# Fitting a Minibinder to YukD

An asparagine sits in a loop just past the end of a helix on our target, the type VII secretion system (Wss) protein YukD from Lewinellaceae. The site around it takes in that helix, neighboring strands and proline-containing loops. Both the structures and the shifts in binding described here come from computation, and neither has been measured.

Target sequence, possibly a single domain of the protein: MSDFLNIVVRVMPGGEQLDVELPRFSTGQEILEGLLSENVAPRQTQQGEPLFYELISKTGNVRIEDHKTLHDLGIHDGETILLVPDLVAGSRIDR

Starting minibinder, 85 residues: SPRRWRIRPSADPRRAVRIRIGEYRLLLVPNELPDYVWWRVYEVDGDGEALFVDGIAVPIDPGVSDEESAREAARRYVEKARARQ

Structure prediction before any mutation:
Amino acid sequence: MSDFLNIVVRVMPGGEQLDVELPRFSTGQEILEGLLSENVAPRQTQQGEPLFYELISKTGNVRIEDHKTLHDLGIHDGETILLVPDLVAGSRIDR
Amino acid sequence: SPRRWRIRPSADPRRAVRIRIGEYRLLLVPNELPDYVWWRVYEVDGDGEALFVDGIAVPIDPGVSDEESAREAARRYVEKARARQ
Repeated sequence: MSDFLNIVVRVMPGGEQLDVELPRFSTGQEILEGLLSENVAPRQTQQGEPLFYELISKTGNVRIEDHKTLHDLGIHDGETILLVPDLVAGSRIDR
Repeated sequence: SPRRWRIRPSADPRRAVRIRIGEYRLLLVPNELPDYVWWRVYEVDGDGEALFVDGIAVPIDPGVSDEESAREAARRYVEKARARQ
């Protein structure tokens, strides 16, 4: 069994696809943090407001939980996950 | 070699631009947003493998071609990379 998992990350909006080789048992949190630390997508708006992202299973249309691996979720080599901006995280929660 | 992330462009990236600046051989792939292009920057090694190294925002300016925009992103990347040395 290879130490690495090959997945496709589709970056939203726009839908550009990236081929990502990552450690086989990376968690959702590690994947999200790794992608954003590499600057694959903007982390701020032009006005300096933070942008937050989540990872979504394409097949199940469910959030990839921070503590789960792709293996735990049944996501195999060559499958696609989505990196999706979350526009609600900052402004609507103030209430 | 131990754990390393490798991020590669899709097999057939459309609108990709190849740019050389000094020792840097770069492939730039655009992601167009409403007010700016997010250029994904890849360094190309001697074997032709493109590996992701950074993303650079360039404002959309009418009258600036895709190639001019990509060259601006490439220039900014190289300045940044040289500053880290």

Every change is made in the binder, and each candidate is built on the best design so far and compared with it.

## 1. D35T

Binder Asp35 lies in a loop and rests against target Gln46. The D35T variant is predicted to bind about as well as the starting design, which we keep. Threonine retains the contact and adds a hydrogen bond to Gln46. Such a bond may gain little if it merely replaces bonds to water.

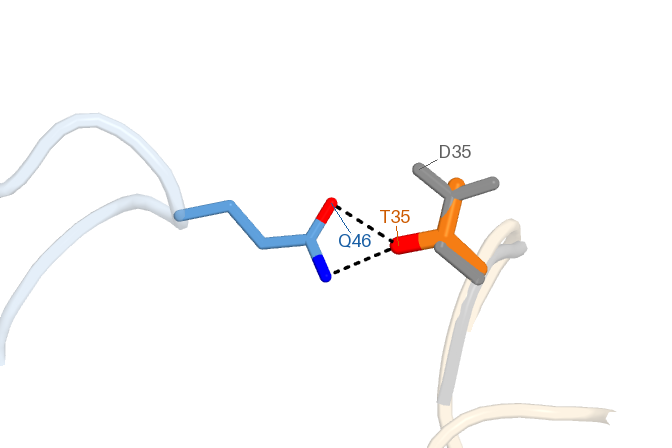
D35T beside target Gln46, with the old side chain in gray, the new one in orange and target residues in blue. The close-ups each come from a single predicted structure, whose polar contacts are dashed; the discussion ignores those that don't recur across predictions.

## 2. D54S

Binder Asp54, on strand 5, hydrogen-bonds to target Asn39. In the model, the D54S form performs far worse than the best design so far and is dropped. The complex can no longer be placed reliably, so any explanation is tentative: serine is shorter and uncharged, and may be unable to hold the asparagine's amide.

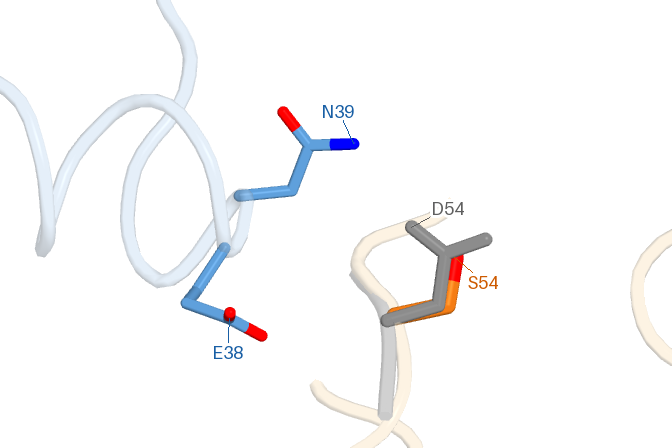
D54S with target Glu38 and Asn39.

## 3. R4Y

Binder Arg4, in a loop, only grazes target Phe4 and Glu21. R4Y leaves the predicted grip about as it was and is not kept. Tyrosine does settle against Phe4, but this aromatic contact is probably too peripheral to matter.

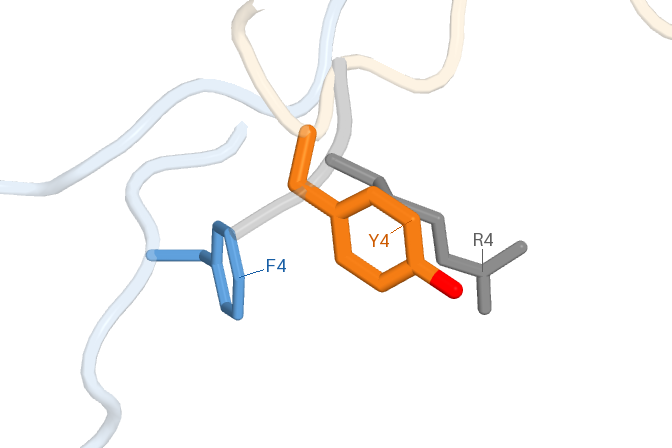
R4Y near target Phe4.

## 4. L33Y

Binder Leu33, on strand 3, lies against target Pro42. After L33Y, predicted affinity improves, and this becomes the best design so far. Tyrosine reaches target Pro13 as well as Pro42, while binder Arg3 picks up target Phe4 and binder Tyr36 picks up Pro42. Aromatic rings stack well on prolines, and bridging these loops plausibly explains the gain.

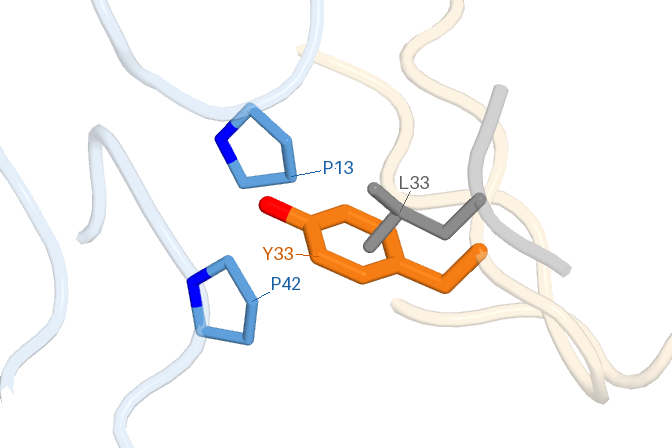
L33Y with target Pro13 and Pro42.

## 5. K80R

Binder Lys80, on the helix, just brushes target Asn39. Compared with the best design so far, K80R is computed to be about equivalent, so lysine stays. The arginine finds no lasting partner on the target, suggesting that this position lies outside the working interface.

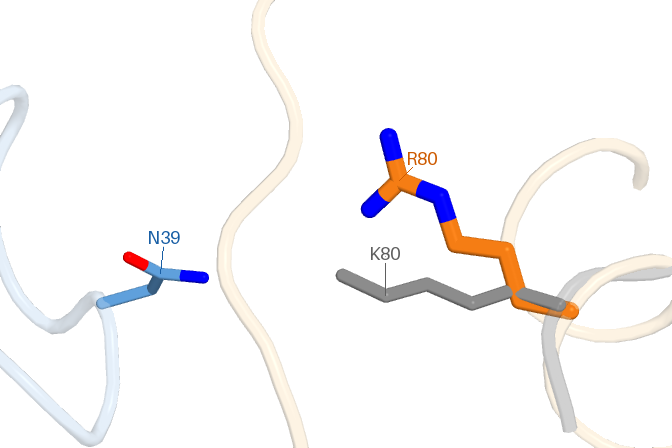
K80R near target Asn39.

## 6. S10L

Binder Ser10, in a loop, touches target Gln17 and shares a backbone hydrogen bond with it. S10L is predicted to lose on binding by a wide margin and is discarded. Leucine contacts target Val8, Gln17 and Asp19, but the backbone bond disappears, as does binder Arg3's contact with target Phe4. The backbone may have shifted, though these contacts do not fully explain so large a drop.

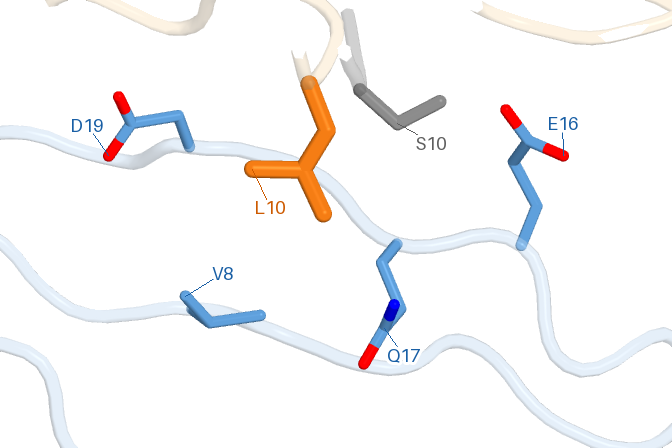
S10L among target Val8, Glu16, Gln17 and Asp19.

## 7. W38I

Binder Trp38, on strand 4, covers the target loop from Asn39 to Pro42 and hydrogen-bonds to the backbone of Asn39 and Val40. The W38I variant is a far weaker binder in the model, and tryptophan stays. No trustworthy arrangement of the complex emerges. Isoleucine has neither the broad ring nor its NH donor, so it probably leaves this loop poorly held.

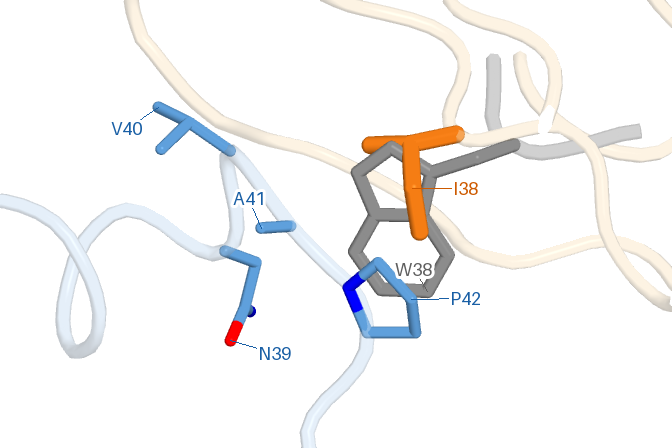
W38I against target Asn39, Val40, Ala41 and Pro42.

## 8. F52Y

Binder Phe52, on strand 5, sits against target Glu38, Asn39 and Val40. The F52Y form is expected to perform worse than the best design so far and is set aside. Tyrosine gives up Glu38 and hydrogen-bonds to the Asn39 backbone. Binder Gly55 also gains a bond to Asn39, but binder Trp38 loses its own. The added hydroxyl may be competing with a better-placed donor.

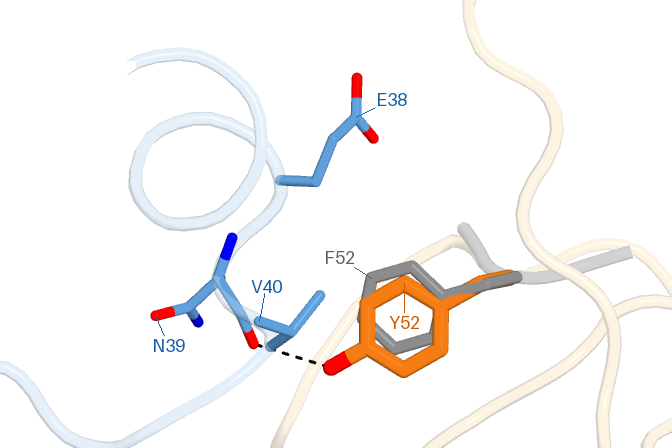
F52Y beside target Glu38, Asn39 and Val40.

## 9. Y36N and Y42F

Both positions are on binder strand 4. Tyr36 contacts target Pro42 and Gln46 and hydrogen-bonds to the Gln44 backbone, while Tyr42 only skims target Leu18. Together, Y36N and Y42F tighten the predicted grip, and both are carried forward.

Asn36 hardly reaches Gln46, Phe42 still only skims Leu18, and binder Val29 gains contact with target Glu16. The contacts offer no clear explanation, and neither change can be credited alone.

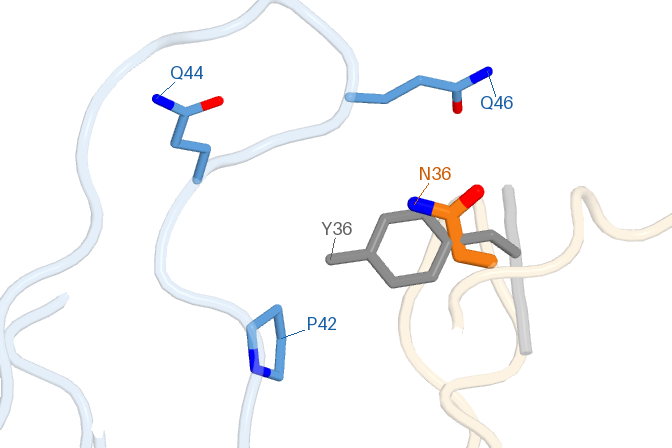
Y36N with target Pro42, Gln44 and Gln46.

## 10. G55S

Binder Gly55, on strand 5, makes a backbone hydrogen bond with target Asn39. Computed affinity falls after G55S, so glycine stays. Serine bonds to Asn39 through both backbone and side chain, but binder Trp38 loses its bonds to target Asn39 and Val40. Binder Asn31 also trades its bond to target Pro13 for contacts with Gly14 and Glu16. Even a small side chain here seems to unsettle the existing network.

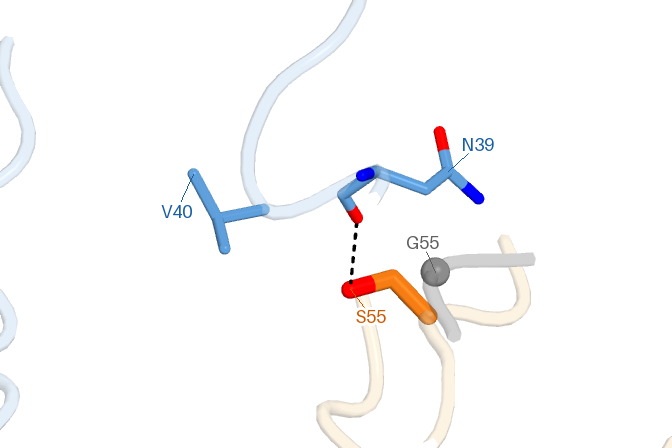
G55S next to target Asn39 and Val40.

## 11. W5I and R8L

Binder Trp5 reaches from a loop into a largely nonpolar patch formed by target Val20, Leu22, Glu30, Ile31, Gly34 and Leu35. Binder Arg8, on strand 1, pairs through its backbone with target Asp19. Beside the best design so far, W5I with R8L is predicted to be far weaker, and neither is kept.

Leu8 preserves the backbone bond, whereas Ile5 touches only Leu22 and Gly34. An underfilled patch is a likely cause, although losing a positive charge near Asp19 may contribute.

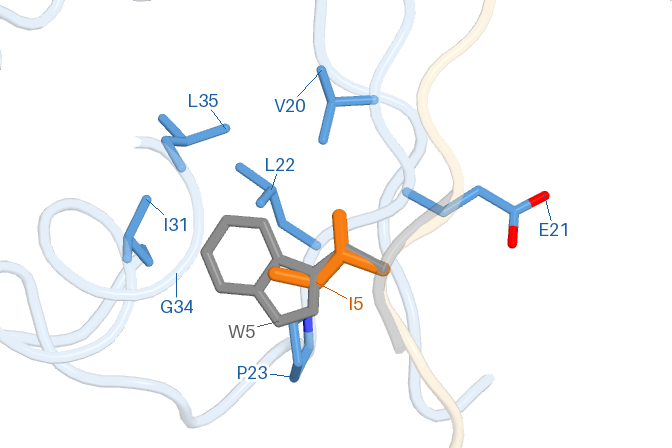
W5I with target Val20, Glu21, Leu22, Pro23, Ile31, Gly34 and Leu35.

## 12. D35L

Binder Asp35 still rests on target Gln46. In the prediction, D35L roughly ties with the best design so far and is not adopted. Leucine leans on the same glutamine. Charged, polar and nonpolar side chains have now fared alike here, suggesting that this contact contributes little.

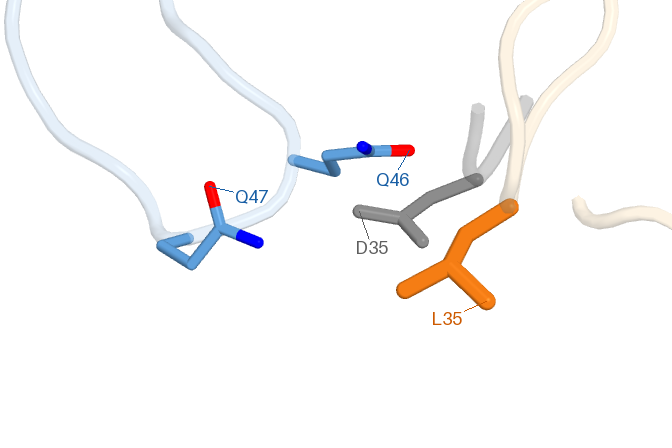
D35L near target Gln46 and Gln47.

## 13. D35G

This candidate again replaces binder Asp35, the loop residue against target Gln46. The D35G variant is predicted to be a stronger binder and becomes the best design so far.

Glycine scarcely meets Gln46, but binder Asn36 now lies against it, and binder Tyr33 gains a hydrogen bond to the target Met12 backbone. Binder Ile7 loses contact with target Glu38. Glycine allows backbone angles that aspartate, threonine and leucine disfavor, which may let its neighbors seat better.

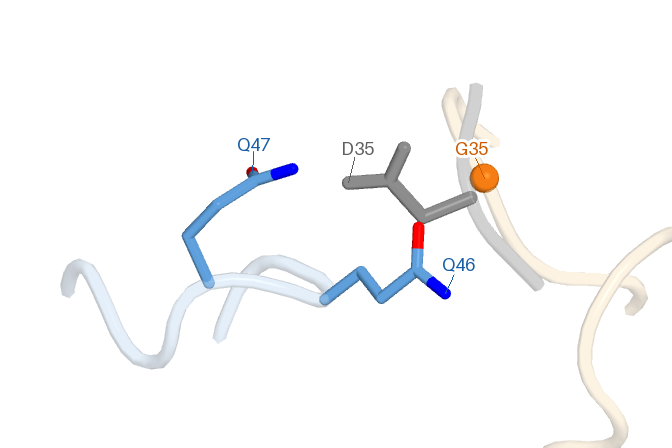
D35G near target Gln46 and Gln47.

## 14. W38F and F42Y

Binder Trp38 covers target Asn39 through Pro42 and bonds to that loop's backbone, while binder Phe42 now rests on target Leu18. The form carrying W38F and F42Y performs worse in the model and is dropped.

Phe38 covers the same residues but cannot donate a side-chain hydrogen bond, and Tyr42 makes only slight contact with Leu18. Among other shifts, binder Arg4 loses a salt bridge to target Glu38. A role for the tryptophan NH would fit both this result and W38I, but F42Y may share responsibility.

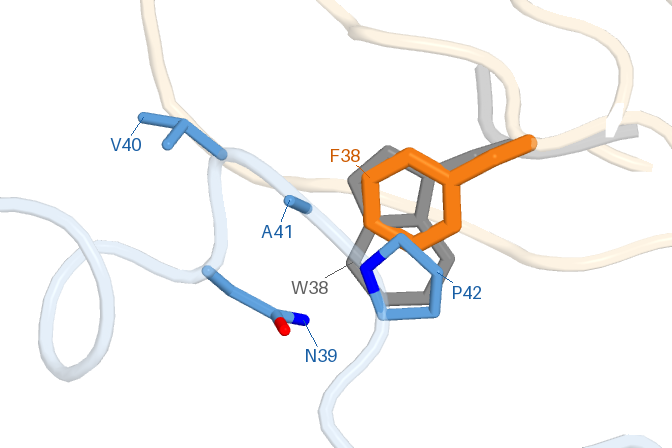
W38F against target Asn39, Val40, Ala41 and Pro42.

## 15. P34V and F52I

Binder Pro34, in a loop, is at the very edge of contact with target Gln46, and binder Phe52 lies on target Glu38, Asn39 and Val40. P34V with F52I greatly loosens the predicted grip, so neither is retained.

Val34 remains marginal, while Ile52 keeps only Val40. Contacts shift elsewhere too, and binder Ser10 loses its backbone bond to target Gln17. The missing ring could account for the drop, but so could a loop that is less well shaped without proline.

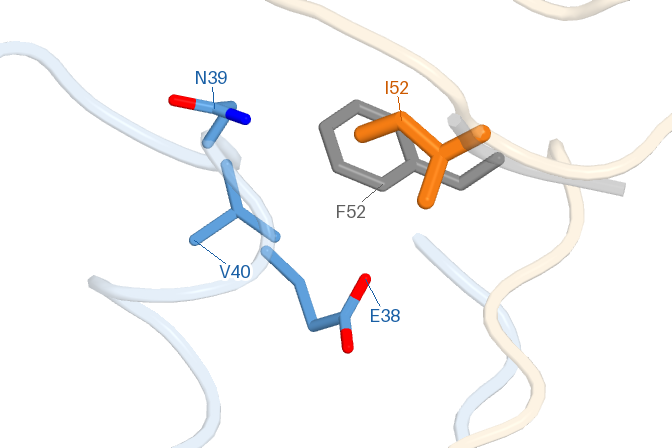
F52I beside target Glu38, Asn39 and Val40.

## 16. R6E and R8E

On binder strand 1, Arg6 lies against target Glu21 and pairs with its backbone, and Arg8 pairs with the backbone of target Asp19. Predicted affinity drops sharply after R6E and R8E, and both arginines stay.

Glu8 keeps its backbone bond, but Glu6 loses its own and brings a negative charge close to Glu21. Binder Trp5 also slips off target Pro23. Repulsion from this acidic strand is the likely reason, though we cannot divide the effect between the changes.

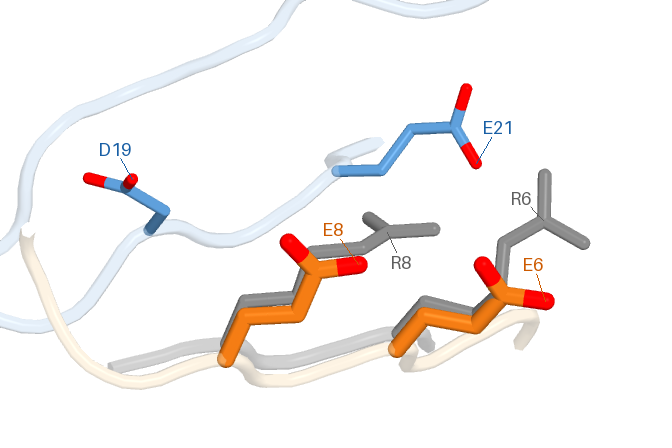
R6E and R8E opposite target Asp19 and Glu21.

## 17. N36L and R40Q

On strand 4, binder Asn36 contacts target Gln46, while binder Arg40 touches target Leu18 and hydrogen-bonds to the target Val40 backbone. Compared with the best design so far, N36L with R40Q is computed to be stronger, and both are carried forward.

Leu36 stays on Gln46, and Gln40 keeps Leu18 but not the hydrogen bond. Binder Ile7 regains target Glu38, and binder Asn31 moves its bond from target Pro13 to Val11 while touching Gly14. A neutral residue may be easier to bury beside Leu18, but neither change is tested alone.

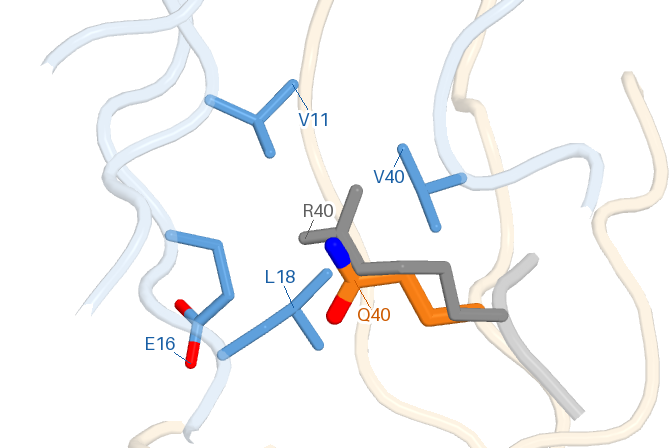
R40Q among target Val11, Glu16, Leu18 and Val40.

## 18. S10Y and E32D

Binder Ser10 touches target Gln17, and binder Glu32, on strand 3, shares a backbone hydrogen bond with target Gly14. S10Y with E32D is predicted to finish about level with the best design so far, and the pair is not kept.

Tyr10 spreads over target Val8, Gln17 and Leu18, and Asp32 preserves the backbone bond. Tyrosine is tolerated, at least in this pairing, so bulk alone is unlikely to explain the S10L result.

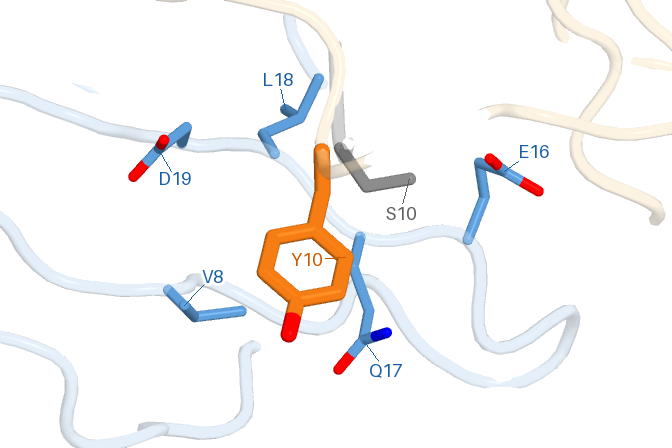
S10Y among target Val8, Glu16, Gln17, Leu18 and Asp19.

## The resulting design

The best design overall is candidate 17, which differs from the start by L33Y, D35G, Y36L, R40Q and Y42F. It is predicted to bind far better than the starting design, with a confidently modelled interface.

Final sequence: SPRRWRIRPSADPRRAVRIRIGEYRLLLVPNEYPGLVWWQVFEVDGDGEALFVDGIAVPIDPGVSDEESAREAARRYVEKARARQ

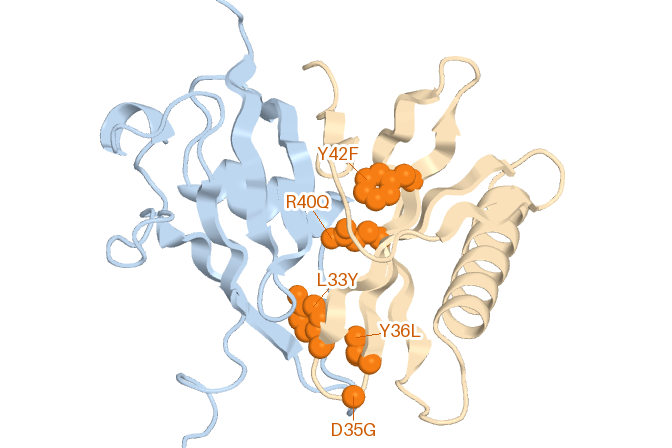
The final complex, with the target in pale blue, the binder in pale orange and side chains that differ from the start as orange spheres.

## What this target wants from a binder

The predictions favor aromatic rings on the target's loops. Binder Trp38 covers target Asn39 through Pro42 and bonds to the backbone, with binder Phe52 alongside. Binder Tyr33 bridges target Pro13 and Pro42, and in the final model also touches Leu51 and hydrogen-bonds to Met12 and Tyr53. Around target Asn39, the preferred binder residues are Asp54 as a hydrogen-bond partner and a glycine at 55.

Along the target's acidic strand, the model favors backbone pairing through binder Arg6 and Arg8, with Trp5 filling the nearby nonpolar patch. It also prefers glycine at binder position 35, and Leu36, Gln40 and Phe42 on strand 4. The support for Trp5, the arginines and that strand 4 trio comes only from paired changes.

The predictions argue against shrinking the large rings, placing negative charge opposite target Asp19 and Glu21, adding hydroxyls at binder positions 52 and 55, and putting leucine at binder position 10. New contacts are favored only when they leave the established ones, especially those around target Asn39, in place.